# Substitutions in a minibinder against a uracil-DNA glycosylase-like protein

The target, a uracil-DNA glycosylase-like domain-containing protein: MLRGFPPVAAADTHTLILGSFPGEASLAATQYYAHPRNQFWRLLGAVLDEPLAELAYDERLRRVLAHGIGVWDVLAACTREGSLDAAIRNASPNDFASLRAHAPKLAKVCFNGKTAGRFAPVIGAAGYATLVLPSSSPANAMLSFDQKLRLWRDILT

The starting minibinder, 86 residues long: MSILEKFVEVAEEQGIIPSEKTKKLKEEFSEVVNKVMKKDDPKIDFIADSQLFKLFMKLIINEDNEEQIEKILEEGIKELKELLKQ

The two are predicted to dock like this:
Amino acid sequence: MLRGFPPVAAADTHTLILGSFPGEASLAATQYYAHPRNQFWRLLGAVLDEPLAELAYDERLRRVLAHGIGVWDVLAACTREGSLDAAIRNASPNDFASLRAHAPKLAKVCFNGKTAGRFAPVIGAAGYATLVLPSSSPANAMLSFDQKLRLWRDILT
Amino acid sequence: MSILEKFVEVAEEQGIIPSEKTKKLKEEFSEVVNKVMKKDDPKIDFIADSQLFKLFMKLIINEDNEEQIEKILEEGIKELKELLKQ
């Protein structure tokens, strides 16, 4: 049984970015989006005008939180062979009700990829604005970096 | 519209609650949700919203597994019925 990470969020967090579940590199490093070819930190850095990919991980989290942005995943636990979302089995969701206590100002939830995006209607029914983003995963070869970035800039709108 | 009504609307739009092997459970689920809504009690509504949120998350995760859908609905019905005892 694989277990994901706790949310990165604060009392002033207004926007949360949800992935599906950490990949193998991320689990091994105990860091969100640790795979060197994952574009998450480059994309978010460009959106926030911060050099996130060049910073140490703890400084990335501080900078993201300072912008009112949080990071988490939809799934708390699963079994999986490899890192692909299609291989996820026996999954259980994170406790999103607890977010109201951690981040009472949360108003918007963005989904990093289509797997996480399956949950946008339920999150929207709970009262949050929702946005499904093209995945930052290296497996997403459908869009160039610049095409993804244009869509990712809507995190701030 | 209440948050409970919004969750029911989303479930209908997404086809989350299948009708075939789970018809009885779907009917029982609808009845329990309606009873919770009739209470019109903010404390009960708050708890029920959280329980329904978890339930629909699990239904999405397991949308291709009818045995798991049945178990999720059974447990959700049980939880909502226990809430009505308060």
């Amino acid at each position: 049984m694989l277990r994901g990470f706790p949310p990165v969020a604060a009392a002033d967090t207004h926007t949360l970015i949800l992935g599906s579940f950490p990949g193998e590199a991320s689990l091994a490093a105990t860091q969100y989006y640790a795979h060197p070819r994952n574009q998450f930190w480059r994309l978010l850095g460009a959106v926030l005008d911060e050099p996130l990919a060049e910073l140490a991980y703890d400084e990335r989290l501080r900078r993201v939180l300072a912008h009112g942005i949080g990071v988490w995943d939809v799934l708390a636990a699963c079994t999986r062979e490899g890192s692909l979302d299609a291989a996820i089995r026996n999954a259980s969701p994170n406790d999103f009700a607890s977010l109201r206590a951690h981040a009472p100002k949360l108003a918007k939830v963005c989904f990093n990829g289509k797997t996480a995006g399956r949950f946008a209607p339920v999150i929207g029914a709970a009262g949050y604005a929702t946005l499904v983003l093209p995945s930052s995963s290296p497996a997403n070869a459908m869009l160039s970096f610049d095409q993804k970035l244009r869509l990712w800039r809507d995190i701030l709108t | 519209m209440s948050i409970l009504e919004k969750f029911v609307e989303v479930a209908e739009e997404q086809g989350i609650i299948p009708s075939e092997k789970t018809k009885k459970l779907k009917e029982e689920f609808s009845e329990v949700v309606n009873k919770v809504m009739k209470k019109d009690d903010p404390k009960i509504d708050f708890i029920a919203d959280s329980q329904l949120f978890k339930l629909f998350m699990k239904l999405i995760i397991n949308e291709d597994n009818e045995e798991q859908i049945e178990k999720i609905l059974e447990e959700g019905i049980k939880e909502l019925k226990e809430l009505l005892k308060q």

The target site is largely nonpolar, with Leu75, Ala91 and Pro93 in loops and Phe96, Phe119, Pro121, Val122, Ala125 and Ala126 in helices. Its charged residues are Asp95, Arg100 and Arg118.

All structures and binding changes here are computed, not measured. The starting binder has no reliable placement on the target. Each trial makes substitutions in the incumbent, the best binder so far.

## Trial 1: Phe7Tyr + Gln14Met

Judged against the start, the Phe7Tyr + Gln14Met variant's predicted hold is firmer, making it the incumbent. In binder helix 1, Tyr7 makes no lasting contact and Met14 only grazes target Val122, so contacts explain little.

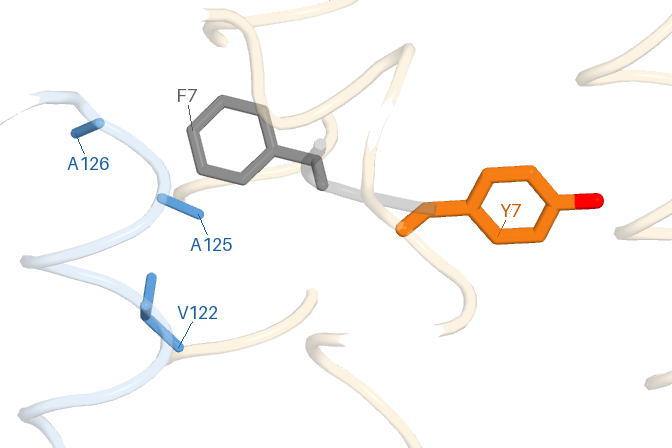
Phe7Tyr near target Val122, Ala125 and Ala126, with the old side chain gray, the new orange and target residues blue. The close-ups each come from a single predicted structure, whose polar contacts are dashed; the description keeps to bonds found in a majority of the models.

## Trial 2: Ile60Leu + Ile61Glu

Ile60Leu + Ile61Glu greatly weakens predicted affinity. In binder helix 3, Ile60 rests on target Arg118, Phe119 and Val122, and Ile61 on target Leu75, Ala91, Ser92, Pro93 and Phe119. The variant cannot be placed reliably, plausibly because Glu61 brings charge into nonpolar surroundings.

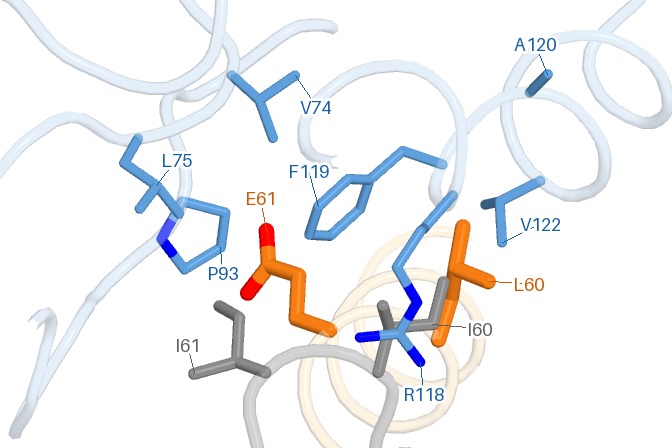
Ile60Leu + Ile61Glu, overlaid on the earlier pose, near target Leu75, Pro93 and Phe119.

## Trial 3: Met57Phe

With Met57Phe, modelled binding appears diminished. Met57, in helix 3, nestles among target Pro93, Phe96, Phe119 and Val122, whereas phenylalanine leaves the docking uncertain. A rigid ring may not fit where a flexible chain does.

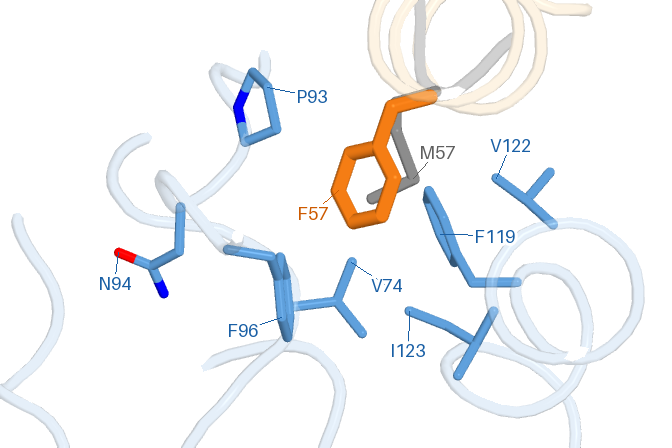
Met57Phe near target Pro93, Phe96, Phe119 and Val122.

## Trial 4: Met1Tyr + Ile3His + Ile60Glu

The predicted consequence of Met1Tyr + Ile3His + Ile60Glu is weakened binding. At the binder's N-terminus, Met1 touches target Ala125, and Ile3 target Ala125 and Ala126. No dependable pose survives, perhaps because nonpolar contacts at positions 3 and 60 turn polar.

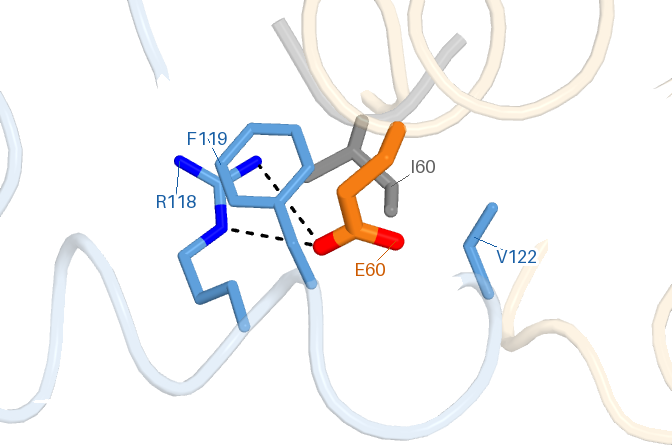
Ile60Glu near target Arg118, Phe119 and Val122.

## Trial 5: Ile60Glu + Glu63Tyr

Carrying Ile60Glu + Glu63Tyr, the binder is expected to bind far worse than the incumbent. Its placement becomes uncertain. Besides replacing Ile60, the pair removes the loop carboxylate that forms a salt bridge with target Arg118, and both losses may matter.

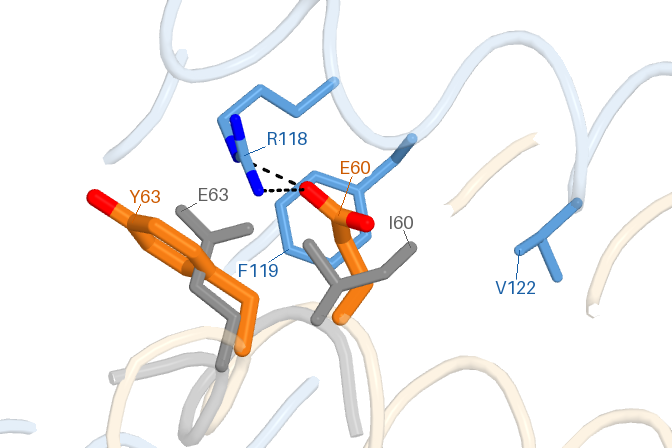
Ile60Glu + Glu63Tyr near target Arg118, Phe119 and Val122.

## Trial 6: Ile60Val

Against the incumbent, the Ile60Val variant's computed hold is firmer, and it carries forward. Valine gives up target Val122, keeps Arg118 and Phe119, and adds a backbone hydrogen bond to Arg118.

Binder Lys6 and Tyr7 now meet target Ala125, and binder Val10 meets target Pro121, while the binder's Met1 and Ile3 lose their packing. A smaller, still nonpolar side chain may let the helices settle differently.

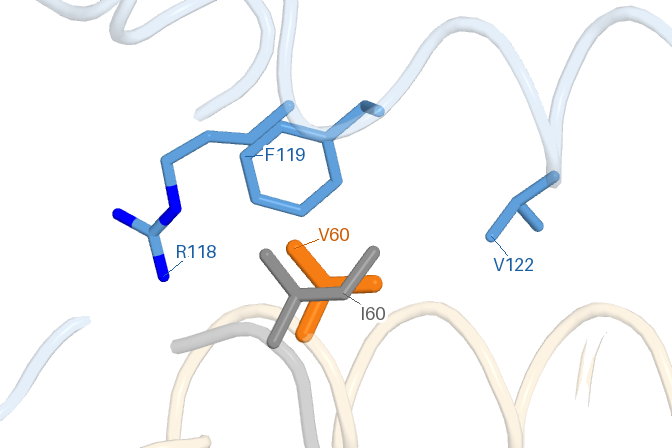
Ile60Val near target Arg118, Phe119 and Val122.

## Trial 7: Val10Pro + Glu63Lys

Val10Pro + Glu63Lys weakens predicted affinity. Pro10 retains the contact with target Pro121, but proline tends to disrupt helices. Lys63 trades the salt bridge for a like charge beside target Arg118. Either could be responsible.

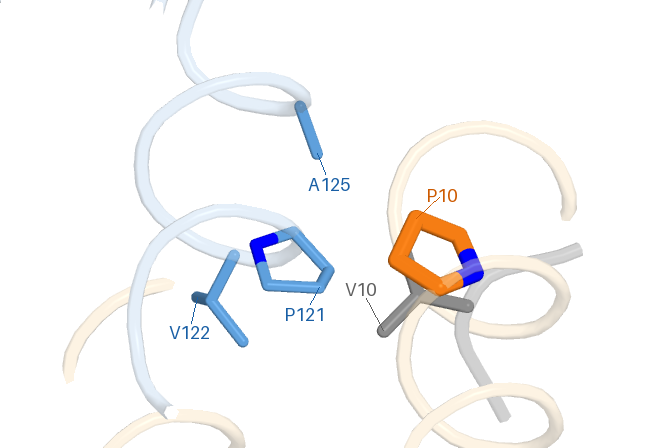
Val10Pro near target Pro121, Val122 and Ala125.

## Trial 8: Ser50Ala + Met57Leu

With Ser50Ala + Met57Leu, modelled binding appears sharply diminished. Position 50, previously unengaged, brushes target Ala97, and Leu57 keeps methionine's partners. Binder Lys58 gains target Pro93, while binder Glu63 stops packing against target Arg118. These modest shifts hardly explain the drop.

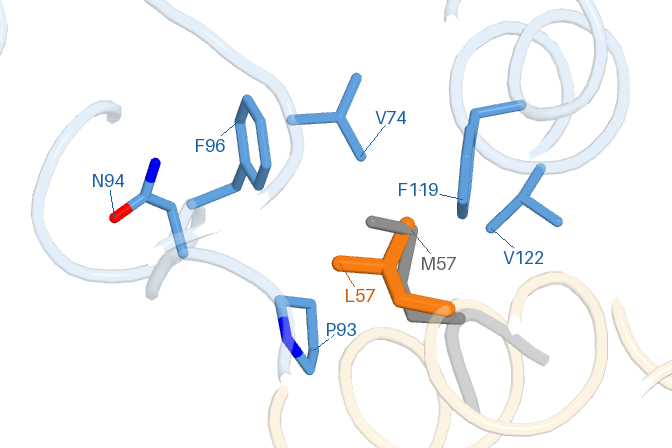
Met57Leu near target Pro93, Phe96, Phe119 and Val122.

## Trial 9: Tyr7Trp + Phe56Trp

Tyr7Trp + Phe56Trp results in weaker predicted binding. Position 56, in helix 3, extends its reach from target Val122 to Pro121 and Ala125 as well. However, position 7 loses target Ala125 and binder Val10 loses target Pro121, suggesting that the bulky rings displace helix 1.

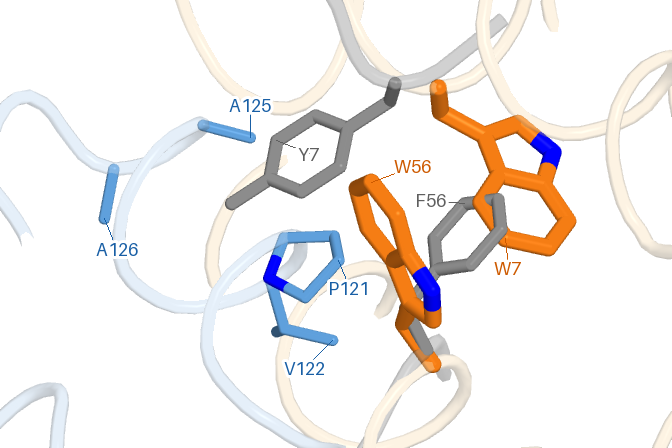
Tyr7Trp + Phe56Trp near target Pro121, Val122 and Ala125.

## Trial 10: Lys6Ile + Val10Tyr

Carrying Lys6Ile + Val10Tyr, the binder is predicted to bind far worse. The old side chains lie against target Ala125 and Pro121, respectively, and the variant finds no convincing position. Tyrosine may be too large here, though its effect is not isolated.

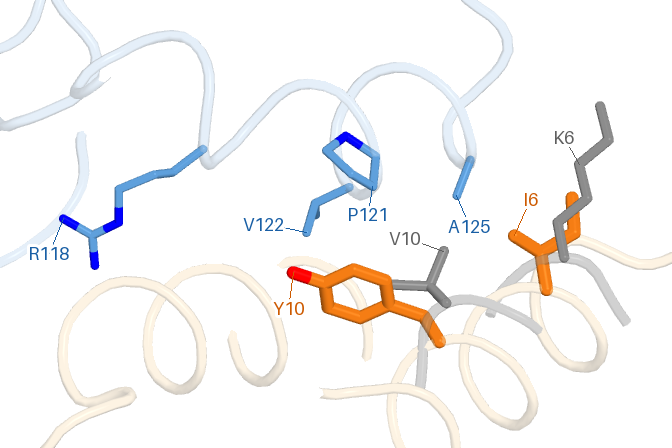
Lys6Ile + Val10Tyr near target Pro121 and Ala125.

## Trial 11: Ile17Phe + Phe53Leu

The Ile17Phe + Phe53Leu variant's predicted hold is far firmer than the incumbent's, and both substitutions stay. Loop position 17 has no stable target contact before or after. In helix 3, Leu53 keeps target Phe96 and Ala126, drops Val122 and Ile123, and gains Ala97.

Binder Tyr7 also reaches target Ala126, although positions 10, 57 and 63 lose some packing. Leucine may fit more comfortably, or Phe17 may support the fold, but the contacts cannot decide.

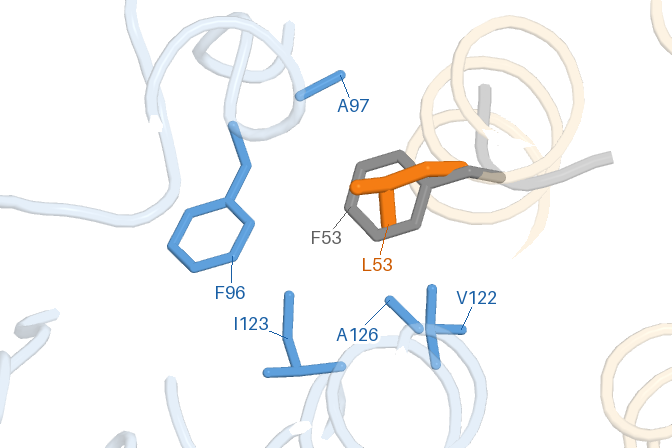
Phe53Leu near target Phe96, Ala97 and Ala126.

## Trial 12: Lys6Ser + Ile61Tyr

Lys6Ser + Ile61Tyr greatly lowers computed affinity. Position 6 still touches target Ala125. Tyr61 hydrogen-bonds to the backbone of target Ile88 but abandons target Ser92, Pro93 and Phe119. The new bond probably cannot repay the lost packing.

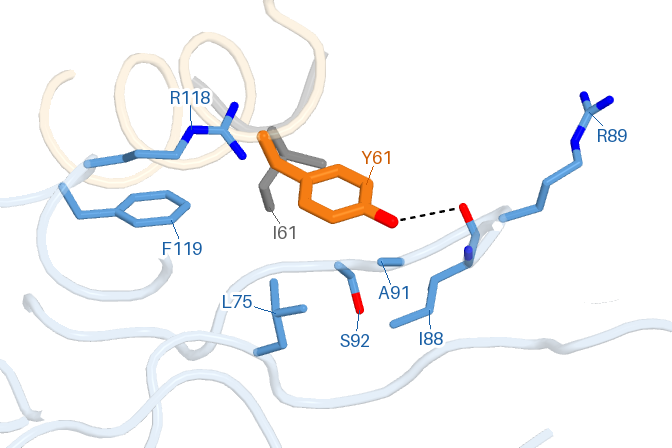
Ile61Tyr near target Leu75, Ile88 and Ala91.

## Trial 13: Asp49Gly + Leu53Glu + Val60Asn

With Asp49Gly + Leu53Glu + Val60Asn, modelled binding appears much diminished. No trustworthy pose emerges. Glycine removes Asp49's salt bridge with target Arg100, while positions 53 and 60 turn polar where they faced target Phe96 and Phe119. All three may contribute.

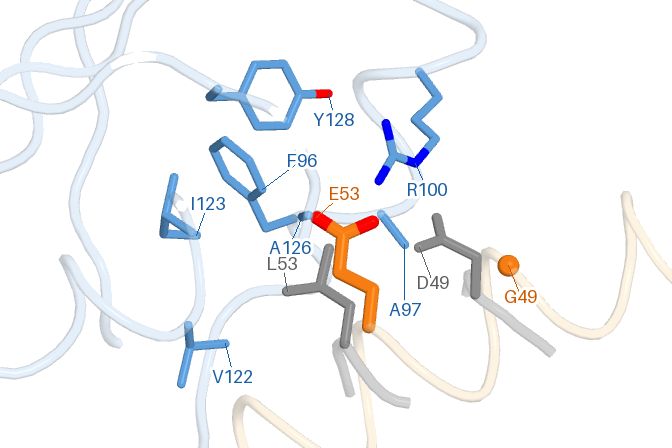
Asp49Gly + Leu53Glu, overlaid on the earlier pose, near target Phe96 and Arg100.

## Trial 14: Tyr7Met + Gln68Lys

The expected consequence of Tyr7Met + Gln68Lys is weakened binding. Met7 loses tyrosine's contacts with target Ala125 and Ala126, and binder Asp49 loses its salt bridge. Lys68, in helix 4, newly skims target Asn90, apparently too little to compensate.

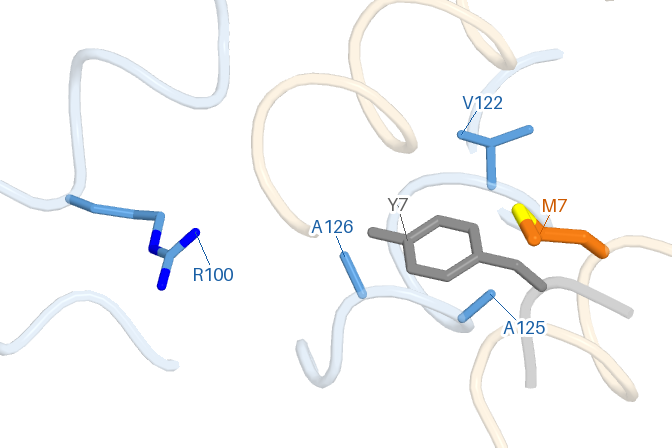
Tyr7Met near target Arg100, Ala125 and Ala126.

## Trial 15: Ile3Tyr + Lys6Arg + Val10Ala

Carrying Ile3Tyr + Lys6Arg + Val10Ala, the binder is predicted to bind better and becomes the incumbent. Position 3 still grazes target Ala125 and position 6 still rests on it. Ala10 sits against target Pro121, which valine only brushed.

Binder Tyr7, Met14 and Met57 gain target Val122, Pro121 and Ile123, respectively. The smaller alanine may let helix 1 approach more closely, though no substitution is tested alone.

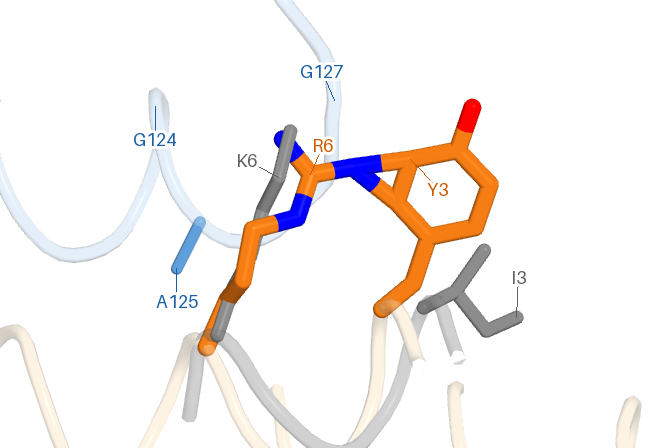
Ile3Tyr + Lys6Arg near target Gly124, Ala125 and Gly127.

## Trial 16: Asp49Pro + Lys54Arg + Met57Leu

Against the incumbent, the Asp49Pro + Lys54Arg + Met57Leu variant's computed hold is far looser. Positions 49 and 54 lose their salt bridges with target Arg100 and Asp95, even though arginine preserves lysine's charge. Leu57 also loses target Ile123. These losses plausibly add up.

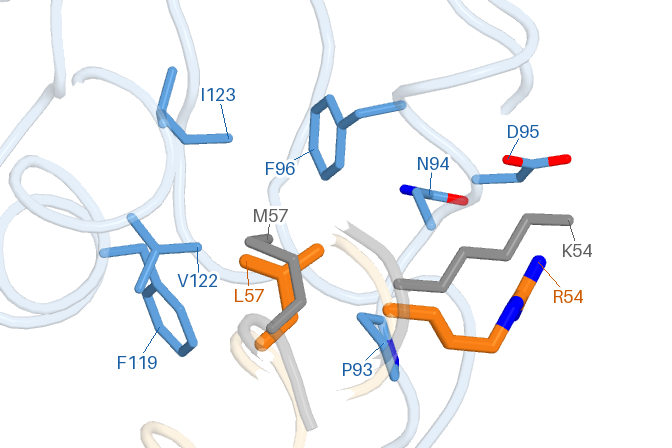
Lys54Arg + Met57Leu near target Pro93, Asp95 and Ile123.

## Trial 17: Met14Val + Ser50Tyr + Ile61Asp

Met14Val + Ser50Tyr + Ile61Asp sharply weakens predicted affinity. Binder Met14 had leaned on target Pro121, and binder Ser50 had skimmed target Ala97, but the variant's position is unresolved. As in trial 2, a carboxylate in the nonpolar seat of Ile61 is a likely cause.

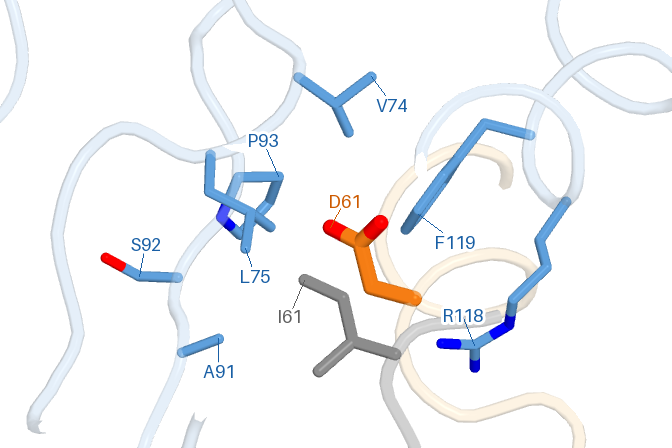
Ile61Asp, overlaid on the earlier pose, near target Leu75, Pro93 and Phe119.

## Trial 18: Tyr3Phe

With Tyr3Phe, modelled binding appears diminished. Tyrosine only grazes target Ala125, whereas phenylalanine, lacking the hydroxyl, lies against target Arg100, Ala126 and Gly127. The added contact leaves the decline unexplained.

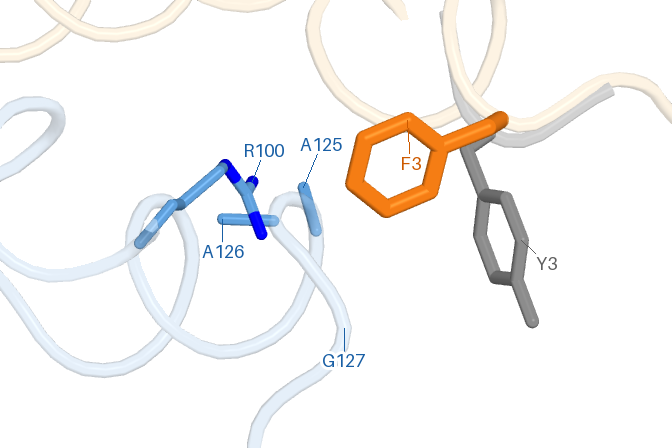
Tyr3Phe near target Arg100, Ala126 and Gly127.

## What this target wants from a binder

The best design comes from trial 15 and carries Ile3Tyr + Lys6Arg + Phe7Tyr + Val10Ala + Gln14Met + Ile17Phe + Phe53Leu + Ile60Val. It has a confidently modelled interface and far better predicted binding than the start.

Its sequence: MSYLERYVEAAEEMGIFPSEKTKKLKEEFSEVVNKVMKKDDPKIDFIADSQLLKLFMKLVINEDNEEQIEKILEEGIKELKELLKQ

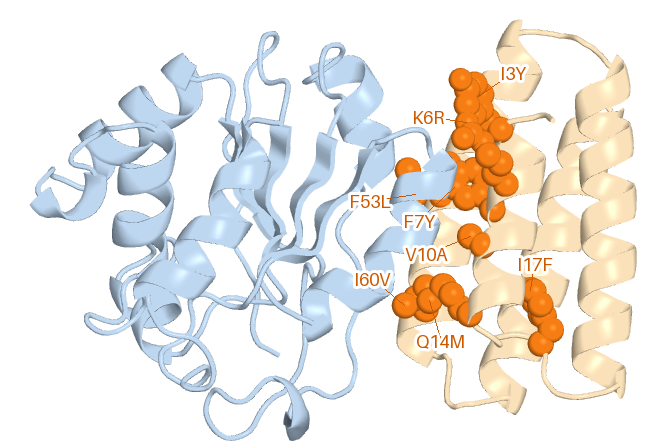
The final complex, with the target pale blue, the binder pale orange and substituted side chains as orange spheres.

The predictions favor a nonpolar face on binder helix 3: Leu53 against target Phe96, flexible Met57 in the middle, Phe56 against target Val122, and compact Val60 and Ile61 around target Phe119. Flanking it, binder Asp49, Lys54 and Glu63 pair with target Arg100, Asp95 and Arg118, respectively.

On binder helix 1, they favor Arg6 and Tyr7 over target Ala125, a small residue at 10 and methionine at 14 beside target Pro121, and tyrosine over phenylalanine at 3.

They disfavor polar or charged residues at 53, 60 and 61, added bulk at 10, 56, 57 and 61, leucine at 57, proline in helices, and broken salt bridges. Only Met57Phe, Ile60Val and Tyr3Phe are tested singly, so the other preferences are inferred from combinations.